# Designing a minibinder for protein-arginine-phosphatase

The target is protein-arginine-phosphatase from Bacillales.

Target sequence: MYRILFVCTGNTCRSPMAEAILKQQLLEAGIPNIEVKSAGVAAGTGFPMSEGALHALSQRQIPGQEHMSQMFTEELGNWADLILTMTTSHKQLVGNRFPQFLDKVFTLKEYAGGYSDWDIADPFGGGQEDYNQSADEIEQAILKIVPTLQKFDT

Starting binder sequence: ESELAKELKKIVSDAFENEMPALTEEQKKNYEDFYNGVIDVYPLEELKKFFDEALRDFAGPGYPYGYDESKMNEEQKEMVKLLFRILEVLEKQ

Structure prediction before any mutation:
Amino acid sequence: MYRILFVCTGNTCRSPMAEAILKQQLLEAGIPNIEVKSAGVAAGTGFPMSEGALHALSQRQIPGQEHMSQMFTEELGNWADLILTMTTSHKQLVGNRFPQFLDKVFTLKEYAGGYSDWDIADPFGGGQEDYNQSADEIEQAILKIVPTLQKFDT
Amino acid sequence: ESELAKELKKIVSDAFENEMPALTEEQKKNYEDFYNGVIDVYPLEELKKFFDEALRDFAGPGYPYGYDESKMNEEQKEMVKLLFRILEVLEKQ
């Protein structure tokens, strides 16, 4: 069982959208033996996904999941085989706080490859279009990585 | 360690020690560890960005224009109070 953890700040917008999008793509690709979670480096516990994020997912026909925000912890870092952060700042924070994870921490866009800007824009404080744009960026990066994940479905 | 970092860490430490009855001891430790790490690592503008993002997340979707404390649970209120204090210090820089 291969384990992927998405990380952002609050775990209510970008990282839960990434979690939901990857889960949907794995289902559609027939890759059942990969687990996906998300967390935040400054997350409260038990907060739902934001309304803008839920709406962006629904437009992609991904049903709202019962998401509850959680803090990134050493235990979650140990659980993960791959840690994918939404921004370079998140990557630096995780790597500096937990240097034992350096070899498995990347930004999502860095891991996907082919990008010069590795950051997923924070949609918070914007309109629905900003949430939709962040979801599009996340989805594009995830579509690039899904074929590479087939090798871990064992 | 800079005087700014010392001031911010004191604010963080005092808040989690004395002002967060809605949080468990595990939550307090996790927040304090990450906030201190951010304070140690990020340059000033990234620090402002990080805590502004955290404030927006805890304050909820109406922030700042529809911000309403009566719609927040106790954890949100406590964390928002801390984050406002941090940002006040940062904006003076």

All structures and binding effects described here are predicted by computation, not measured in a laboratory.

## Round 1: Tyr31Ile and Glu75Lys

Problem: How does the binder fare with Tyr31Ile in helix 2 and Glu75Lys in helix 4?

Solution: It ranks lower, so the start remains the working design. Tyr31 rests against target Ala42, Ala43 and Met71 and hydrogen-bonds to the Ala43 backbone, while Glu75 only grazes the target. Isoleucine cannot make that bond, a plausible cost, but the variant has no reliable placement and neither mutation is tested alone.

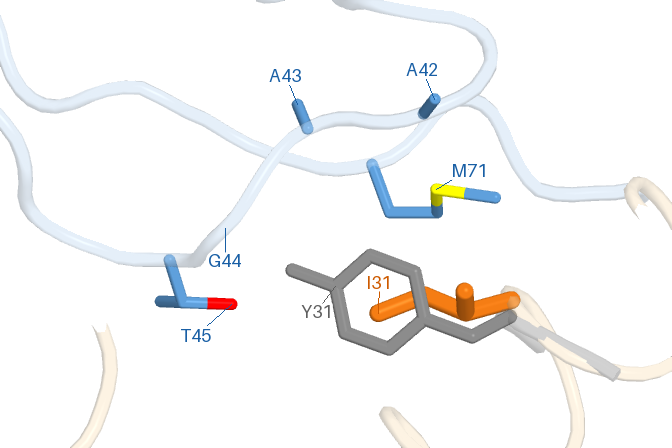
Tyr31Ile near target Ala42, Ala43 and Met71, with the old side chain gray, the new one orange and target residues blue. The close-ups each come from a single predicted structure, whose polar contacts are dashed; some don't hold up in repeat predictions, and the text doesn't count them.

## Round 2: Val41Thr and Gln76Phe

Problem: What follows from Val41Thr in the binder's helix 2 and Gln76Phe in helix 4?

Solution: Predicted binding is weaker. Binder Val41 lies against target Gln92, and binder Gln76 against target Phe47. Added polarity or bulk could disturb these contacts, though the variant's position is too uncertain to tell.

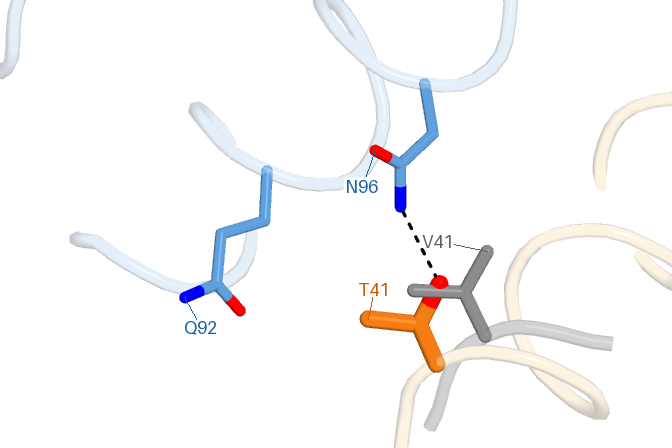
Binder Val41Thr beside target Gln92 and Asn96.

## Round 3: Asp33Gln and Phe34Leu

Problem: What do Asp33Gln and Phe34Leu, neighbors in helix 2, do together?

Solution: They are predicted to be deleterious. Asp33 forms a salt bridge with target Arg97, and Phe34 nestles among target Val41, Met71, Phe72, Leu93, Arg97 and Phe98. No dependable complex emerges; losing either the charge or the ring could be responsible.

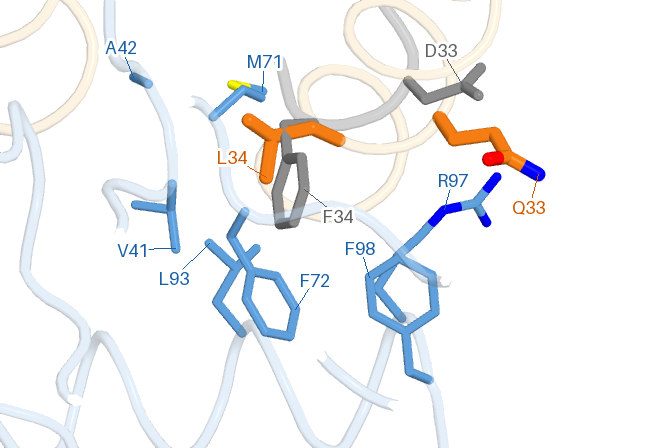
Asp33Gln and Phe34Leu with target Met71, Phe72, Arg97 and Phe98.

## Round 4: Phe34Ile

Problem: How does Phe34Ile fare alone?

Solution: It ranks lower and cannot be placed reliably. Isoleucine is hydrophobic too, but probably covers less of this broad, mostly nonpolar patch than the ring does.

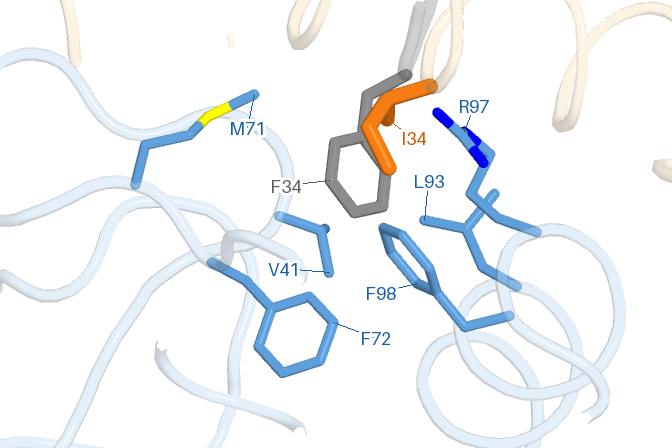
Phe34Ile among target Val41, Met71, Phe72 and Phe98.

## Round 5: Glu53Asp

Problem: What happens when Glu53Asp shortens an acid in helix 3?

Solution: The mutation is predicted to be neutral and is not kept. Glu53 hydrogen-bonds to target Thr9 and pairs with target Arg14. Aspartate loses both links and stays near the like-charged target Asp122. A new salt bridge from binder Lys49 to that Asp122 may compensate.

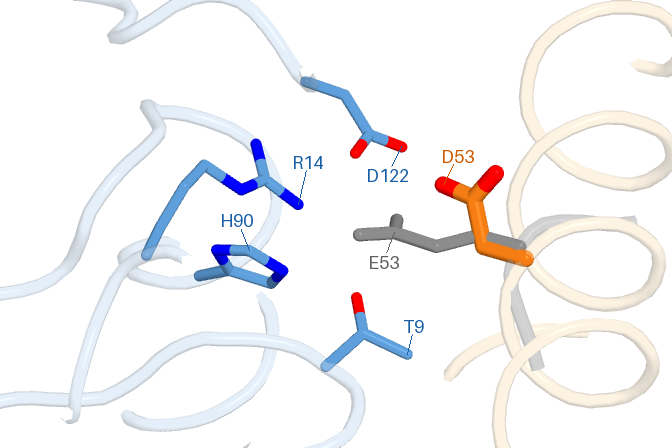
Glu53Asp near target Thr9, Arg14 and Asp122.

## Round 6: Tyr42Leu

Problem: What does Tyr42Leu do in the loop after helix 2?

Solution: Predicted binding is far stronger, and this becomes the working design. Tyrosine contacts target Ser89 and Leu93, hydrogen-bonding to the Ser89 backbone; leucine merely brushes Ser89.

Elsewhere, binder Asn30 gains a hydrogen bond to the target Phe72 backbone, binder Asp57 gains one to target Thr12, and binder Val41 reaches target Leu93. Other contacts go, including binder Gln27's bond to target Thr45. The smaller side chain may let the whole binder settle more favorably.

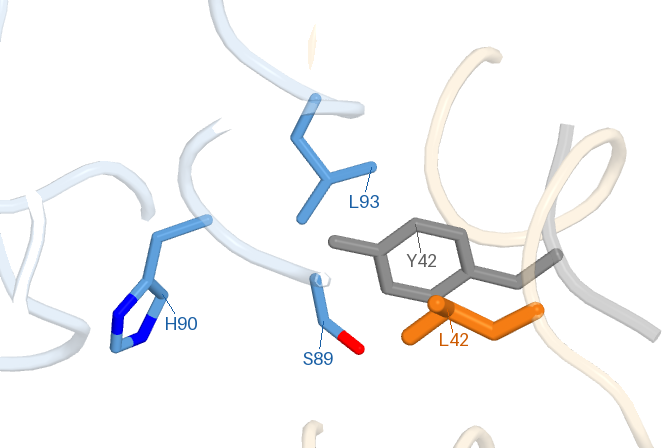
Tyr42Leu beside target Ser89, His90 and Leu93.

## Round 7: Arg56Lys

Problem: Does exchanging positive residues with Arg56Lys in helix 3 matter?

Solution: The variant ranks far lower. Both side chains lean on target Phe124, but binder Val41 leaves target Leu93 and binder Lys29 approaches the like-charged target Arg97. Arginine's flat guanidinium group may also suit the aromatic ring better.

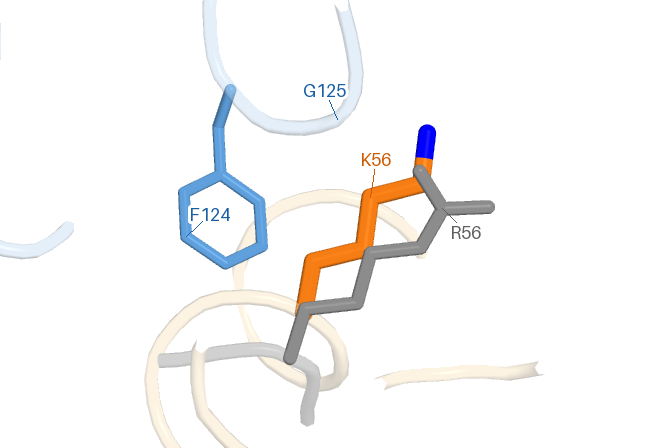
Arg56Lys beside target Phe124 and Gly125.

## Round 8: Ala54Trp

Problem: What comes of enlarging a helix 3 residue with Ala54Trp?

Solution: It is predicted to bind far worse. Alanine hardly reaches target Ala42, whereas tryptophan contacts target Thr9 and Ala42 and hydrogen-bonds to the latter's backbone. However, binder Glu53 loses its packing against target Thr9, and binder Asp57 its bond to target Thr12. The ring seems to gain contacts at its neighbors' expense.

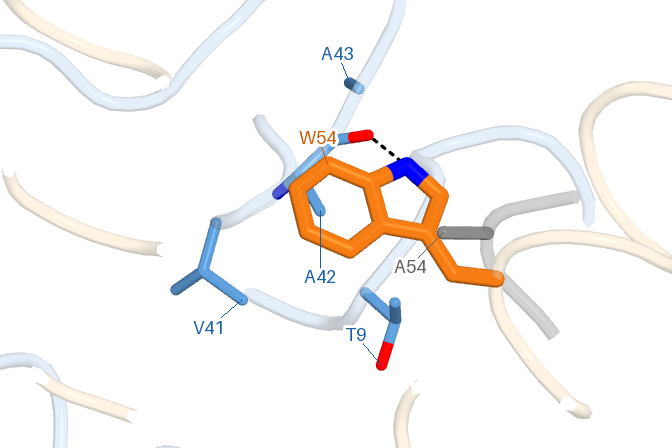
Ala54Trp near target Thr9 and Ala42.

## Round 9: Asn30Ser and Lys49His

Problem: Where do Asn30Ser in helix 2 and Lys49His in helix 3 leave the binder?

Solution: It ranks far lower. The shorter serine loses Asn30's hydrogen bond to the target Phe72 backbone, while either residue at position 49 only skims target Asp122. The lost bond is a possible cause, but the mutations are not separated.

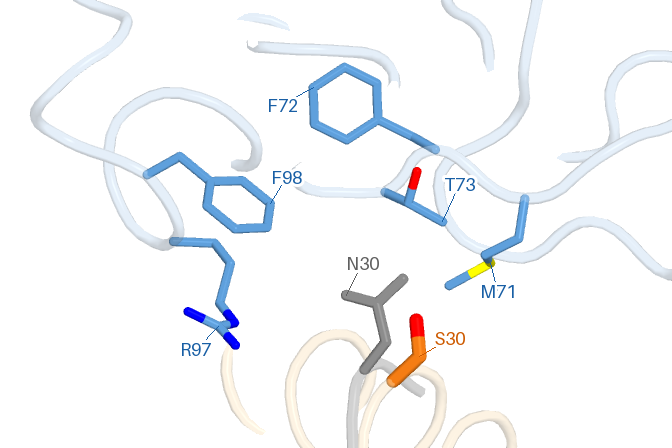
Asn30Ser near target Met71 and Phe72.

## Round 10: Val38Arg and Leu42Lys

Problem: What is the effect of Val38Arg in helix 2 with Leu42Lys in the following loop?

Solution: Predicted binding is much weaker, with no trustworthy bound arrangement. Val38 sits against target Leu93, and Leu42 lies near target Ser89. Long, charged side chains are costly to remove from water and probably suit the surface around that target leucine poorly.

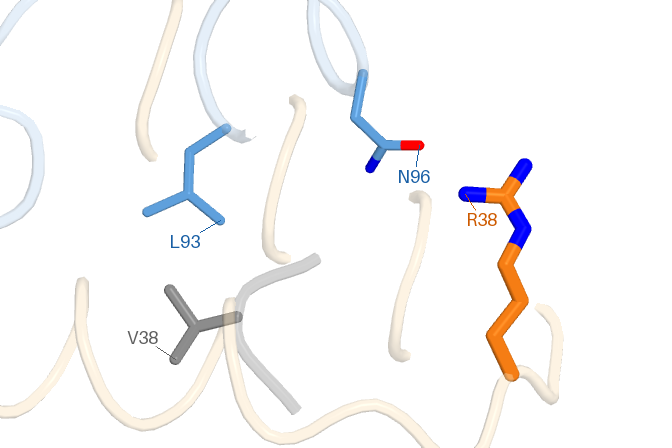
Val38Arg, overlaid on the earlier design's pose, near target Leu93 and Asn96.

## Round 11: Phe34Val

Problem: How does helix 2 respond to Phe34Val?

Solution: The mutation is predicted to be strongly deleterious. Valine keeps target Val41 and Arg97 and adds Ala42, but gives up target Met71, Phe72 and Phe98. Binder Asn30 also loses its bond to the target backbone. Valine alone appears too small for this patch.

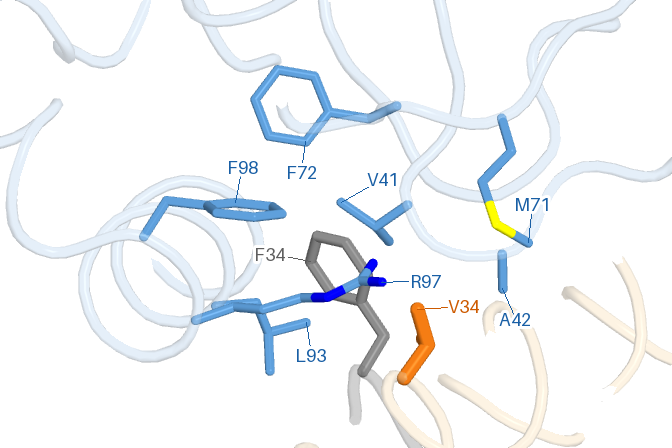
Phe34Val among target Val41, Ala42, Met71, Phe72 and Phe98.

## Round 12: Asn30Tyr and Val38Leu

Problem: What about Asn30Tyr and Val38Leu, two larger residues in helix 2?

Solution: The pair ranks far lower. Asn30's bond to target Phe72 and Val38's fit against target Leu93 are both at stake. Crowding is plausible, but the modelled complex is too uncertain to implicate either mutation.

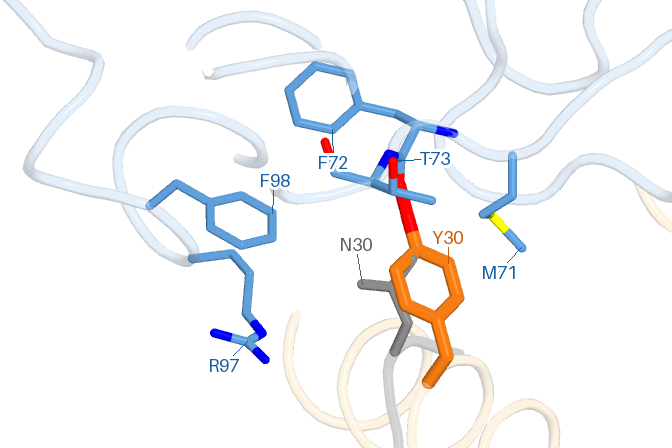
Asn30Tyr near target Met71, Phe72 and Arg97.

## Round 13: Glu75Arg

Problem: What does reversing a helix 4 charge with Glu75Arg do?

Solution: The variant is predicted to bind much worse. Glutamate only grazes target Gly44 and Thr45, and arginine only Thr45. These contacts do not explain the result.

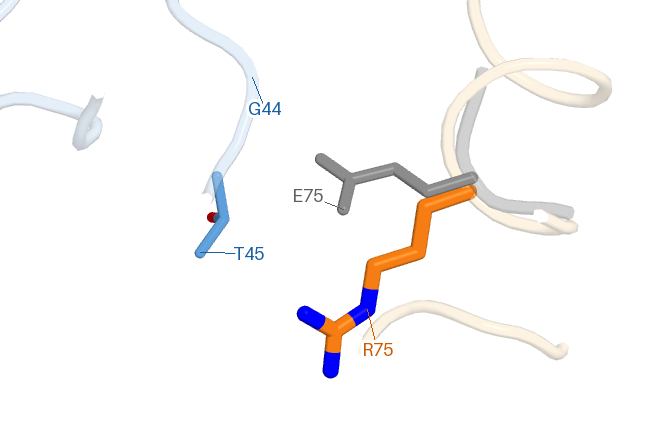
Glu75Arg near target Gly44 and Thr45.

## Round 14: Phe34Ile

Problem: How does Phe34Ile fare now that the binder carries Leu42?

Solution: Predicted binding is far weaker, and again the binder finds no reliable placement. Leu42 evidently does not make up for removing the ring that reaches target Met71, Phe72 and Phe98.

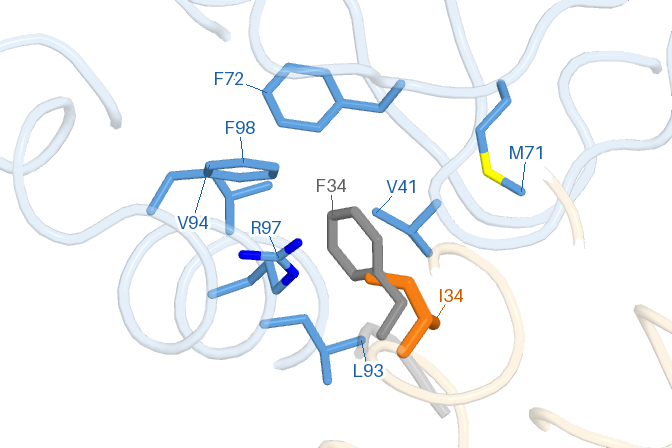
Phe34Ile with target Val41, Met71, Phe72 and Phe98.

## Round 15: Asp33Glu and Glu53Asp

Problem: What if Asp33Glu lengthens one acid while Glu53Asp shortens another?

Solution: The design ranks far lower. Glu33 preserves the salt bridge to target Arg97, while Asp53 loses target Thr9 and Arg14. Binder Lys49 again pairs with target Asp122, but binder Asn30 loses its bond to target Phe72. Glu53Asp is neutral in round 5, so the cost could come from Glu33, the combination or the Leu42 background.

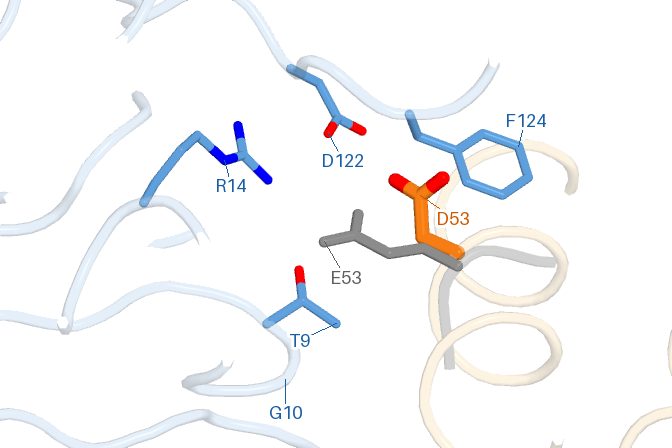
Glu53Asp with target Thr9, Arg14 and Asp122.

## Round 16: Phe34Ile and Gly37Ile

Problem: What happens when Phe34Ile comes with Gly37Ile, one helical turn away?

Solution: The pair is predicted to be beneficial and enters the working design. Ile34 retains only target Val41 of the ring's partners. Where Gly37 scarcely meets the target, Ile37 presses against target Asn96 and Arg97. Binder Asn30 moves its hydrogen bond from target Phe72 to Arg97.

Since Phe34Ile alone ranks far lower in the same background, Gly37Ile makes the difference, perhaps by supplying packing farther along the helix and stiffening it. Its effect alongside Phe34 is untested.

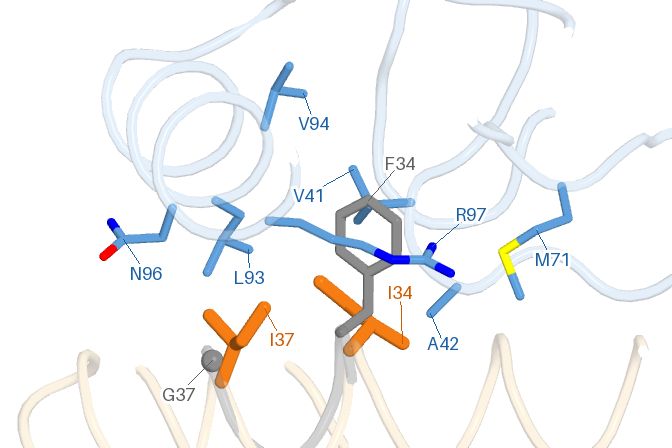
Phe34Ile and Gly37Ile with target Val41, Asn96 and Arg97.

## Round 17: Val38Ala

Problem: What does trimming helix 2 with Val38Ala do?

Solution: The variant is predicted to bind better and becomes the working design. Alanine largely gives up valine's contact with target Leu93, but binder Leu42 now settles against target Ser89 and Leu93. Alanine favors helices, and its small size may let the loop approach.

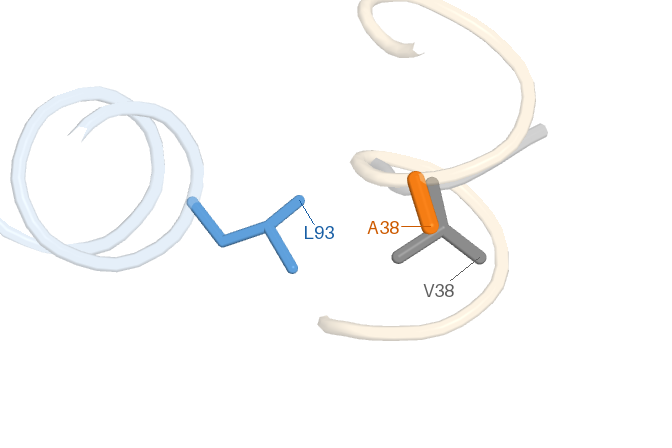
Val38Ala beside target Leu93.

## Round 18: Asp52Asn

Problem: Does removing a helix 3 charge with Asp52Asn matter?

Solution: It is predicted to be neutral, and the working design stands. Asp52 only brushes target Phe124 and asparagine makes no lasting contact, suggesting that this charge contributes little.

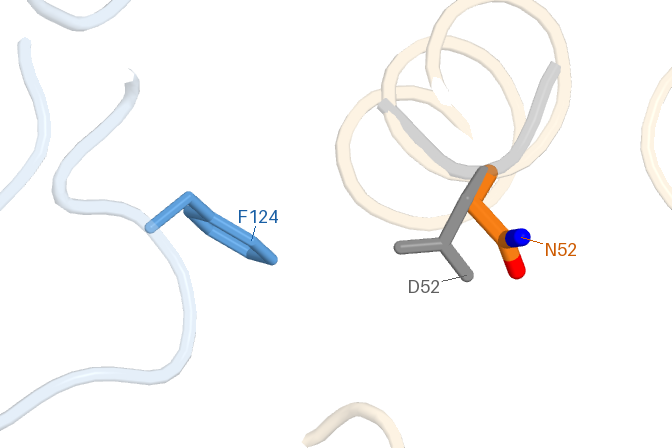
Asp52Asn near target Phe124.

## What the target wants from a binder

The best design carries Phe34Ile, Gly37Ile, Val38Ala and Tyr42Leu. It ranks far higher than the start, and its interface is predicted with confidence.

Final sequence: ESELAKELKKIVSDAFENEMPALTEEQKKNYEDIYNIAIDVLPLEELKKFFDEALRDFAGPGYPYGYDESKMNEEQKEMVKLLFRILEVLEKQ

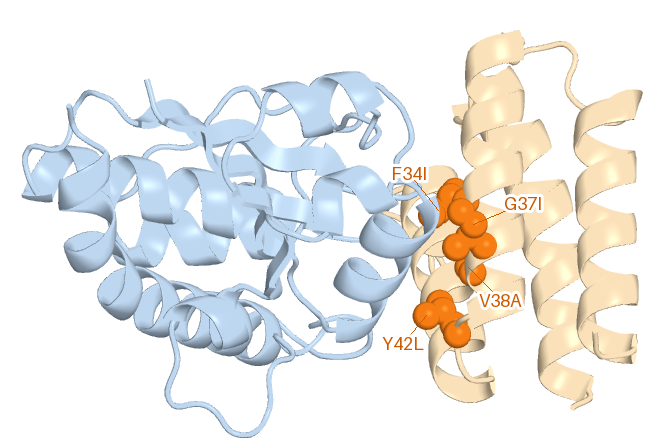
The final complex, with the target pale blue, the binder pale orange and side chains that differ from the start as orange spheres.

Along helix 2 and its loop, the predictions favor hydrophobic residues sized as a group: binder Ile34 against target Val41, Ala42 and Leu93, binder Ile37 against target Asn96 and Arg97, a small residue at 38, and binder Leu42 against target Ser89 and Leu93. Polar links flank them, with binder Asn30 and Asp33 holding target Arg97 and binder Tyr31 bonding to the target Ala43 backbone.

In helix 3, the favored design keeps Glu53 for target Thr9 and Arg14, binder Arg56 for target Asp122 and Phe124, and binder Asp57 for target Thr12. The binder's Phe50 and Phe58, never varied, add aromatic packing.

The predictions disfavor shrinking binder position 34 without Ile37, and also tryptophan at 54, lysine at 56, arginine at 75, and paired positive charges at 38 and 42.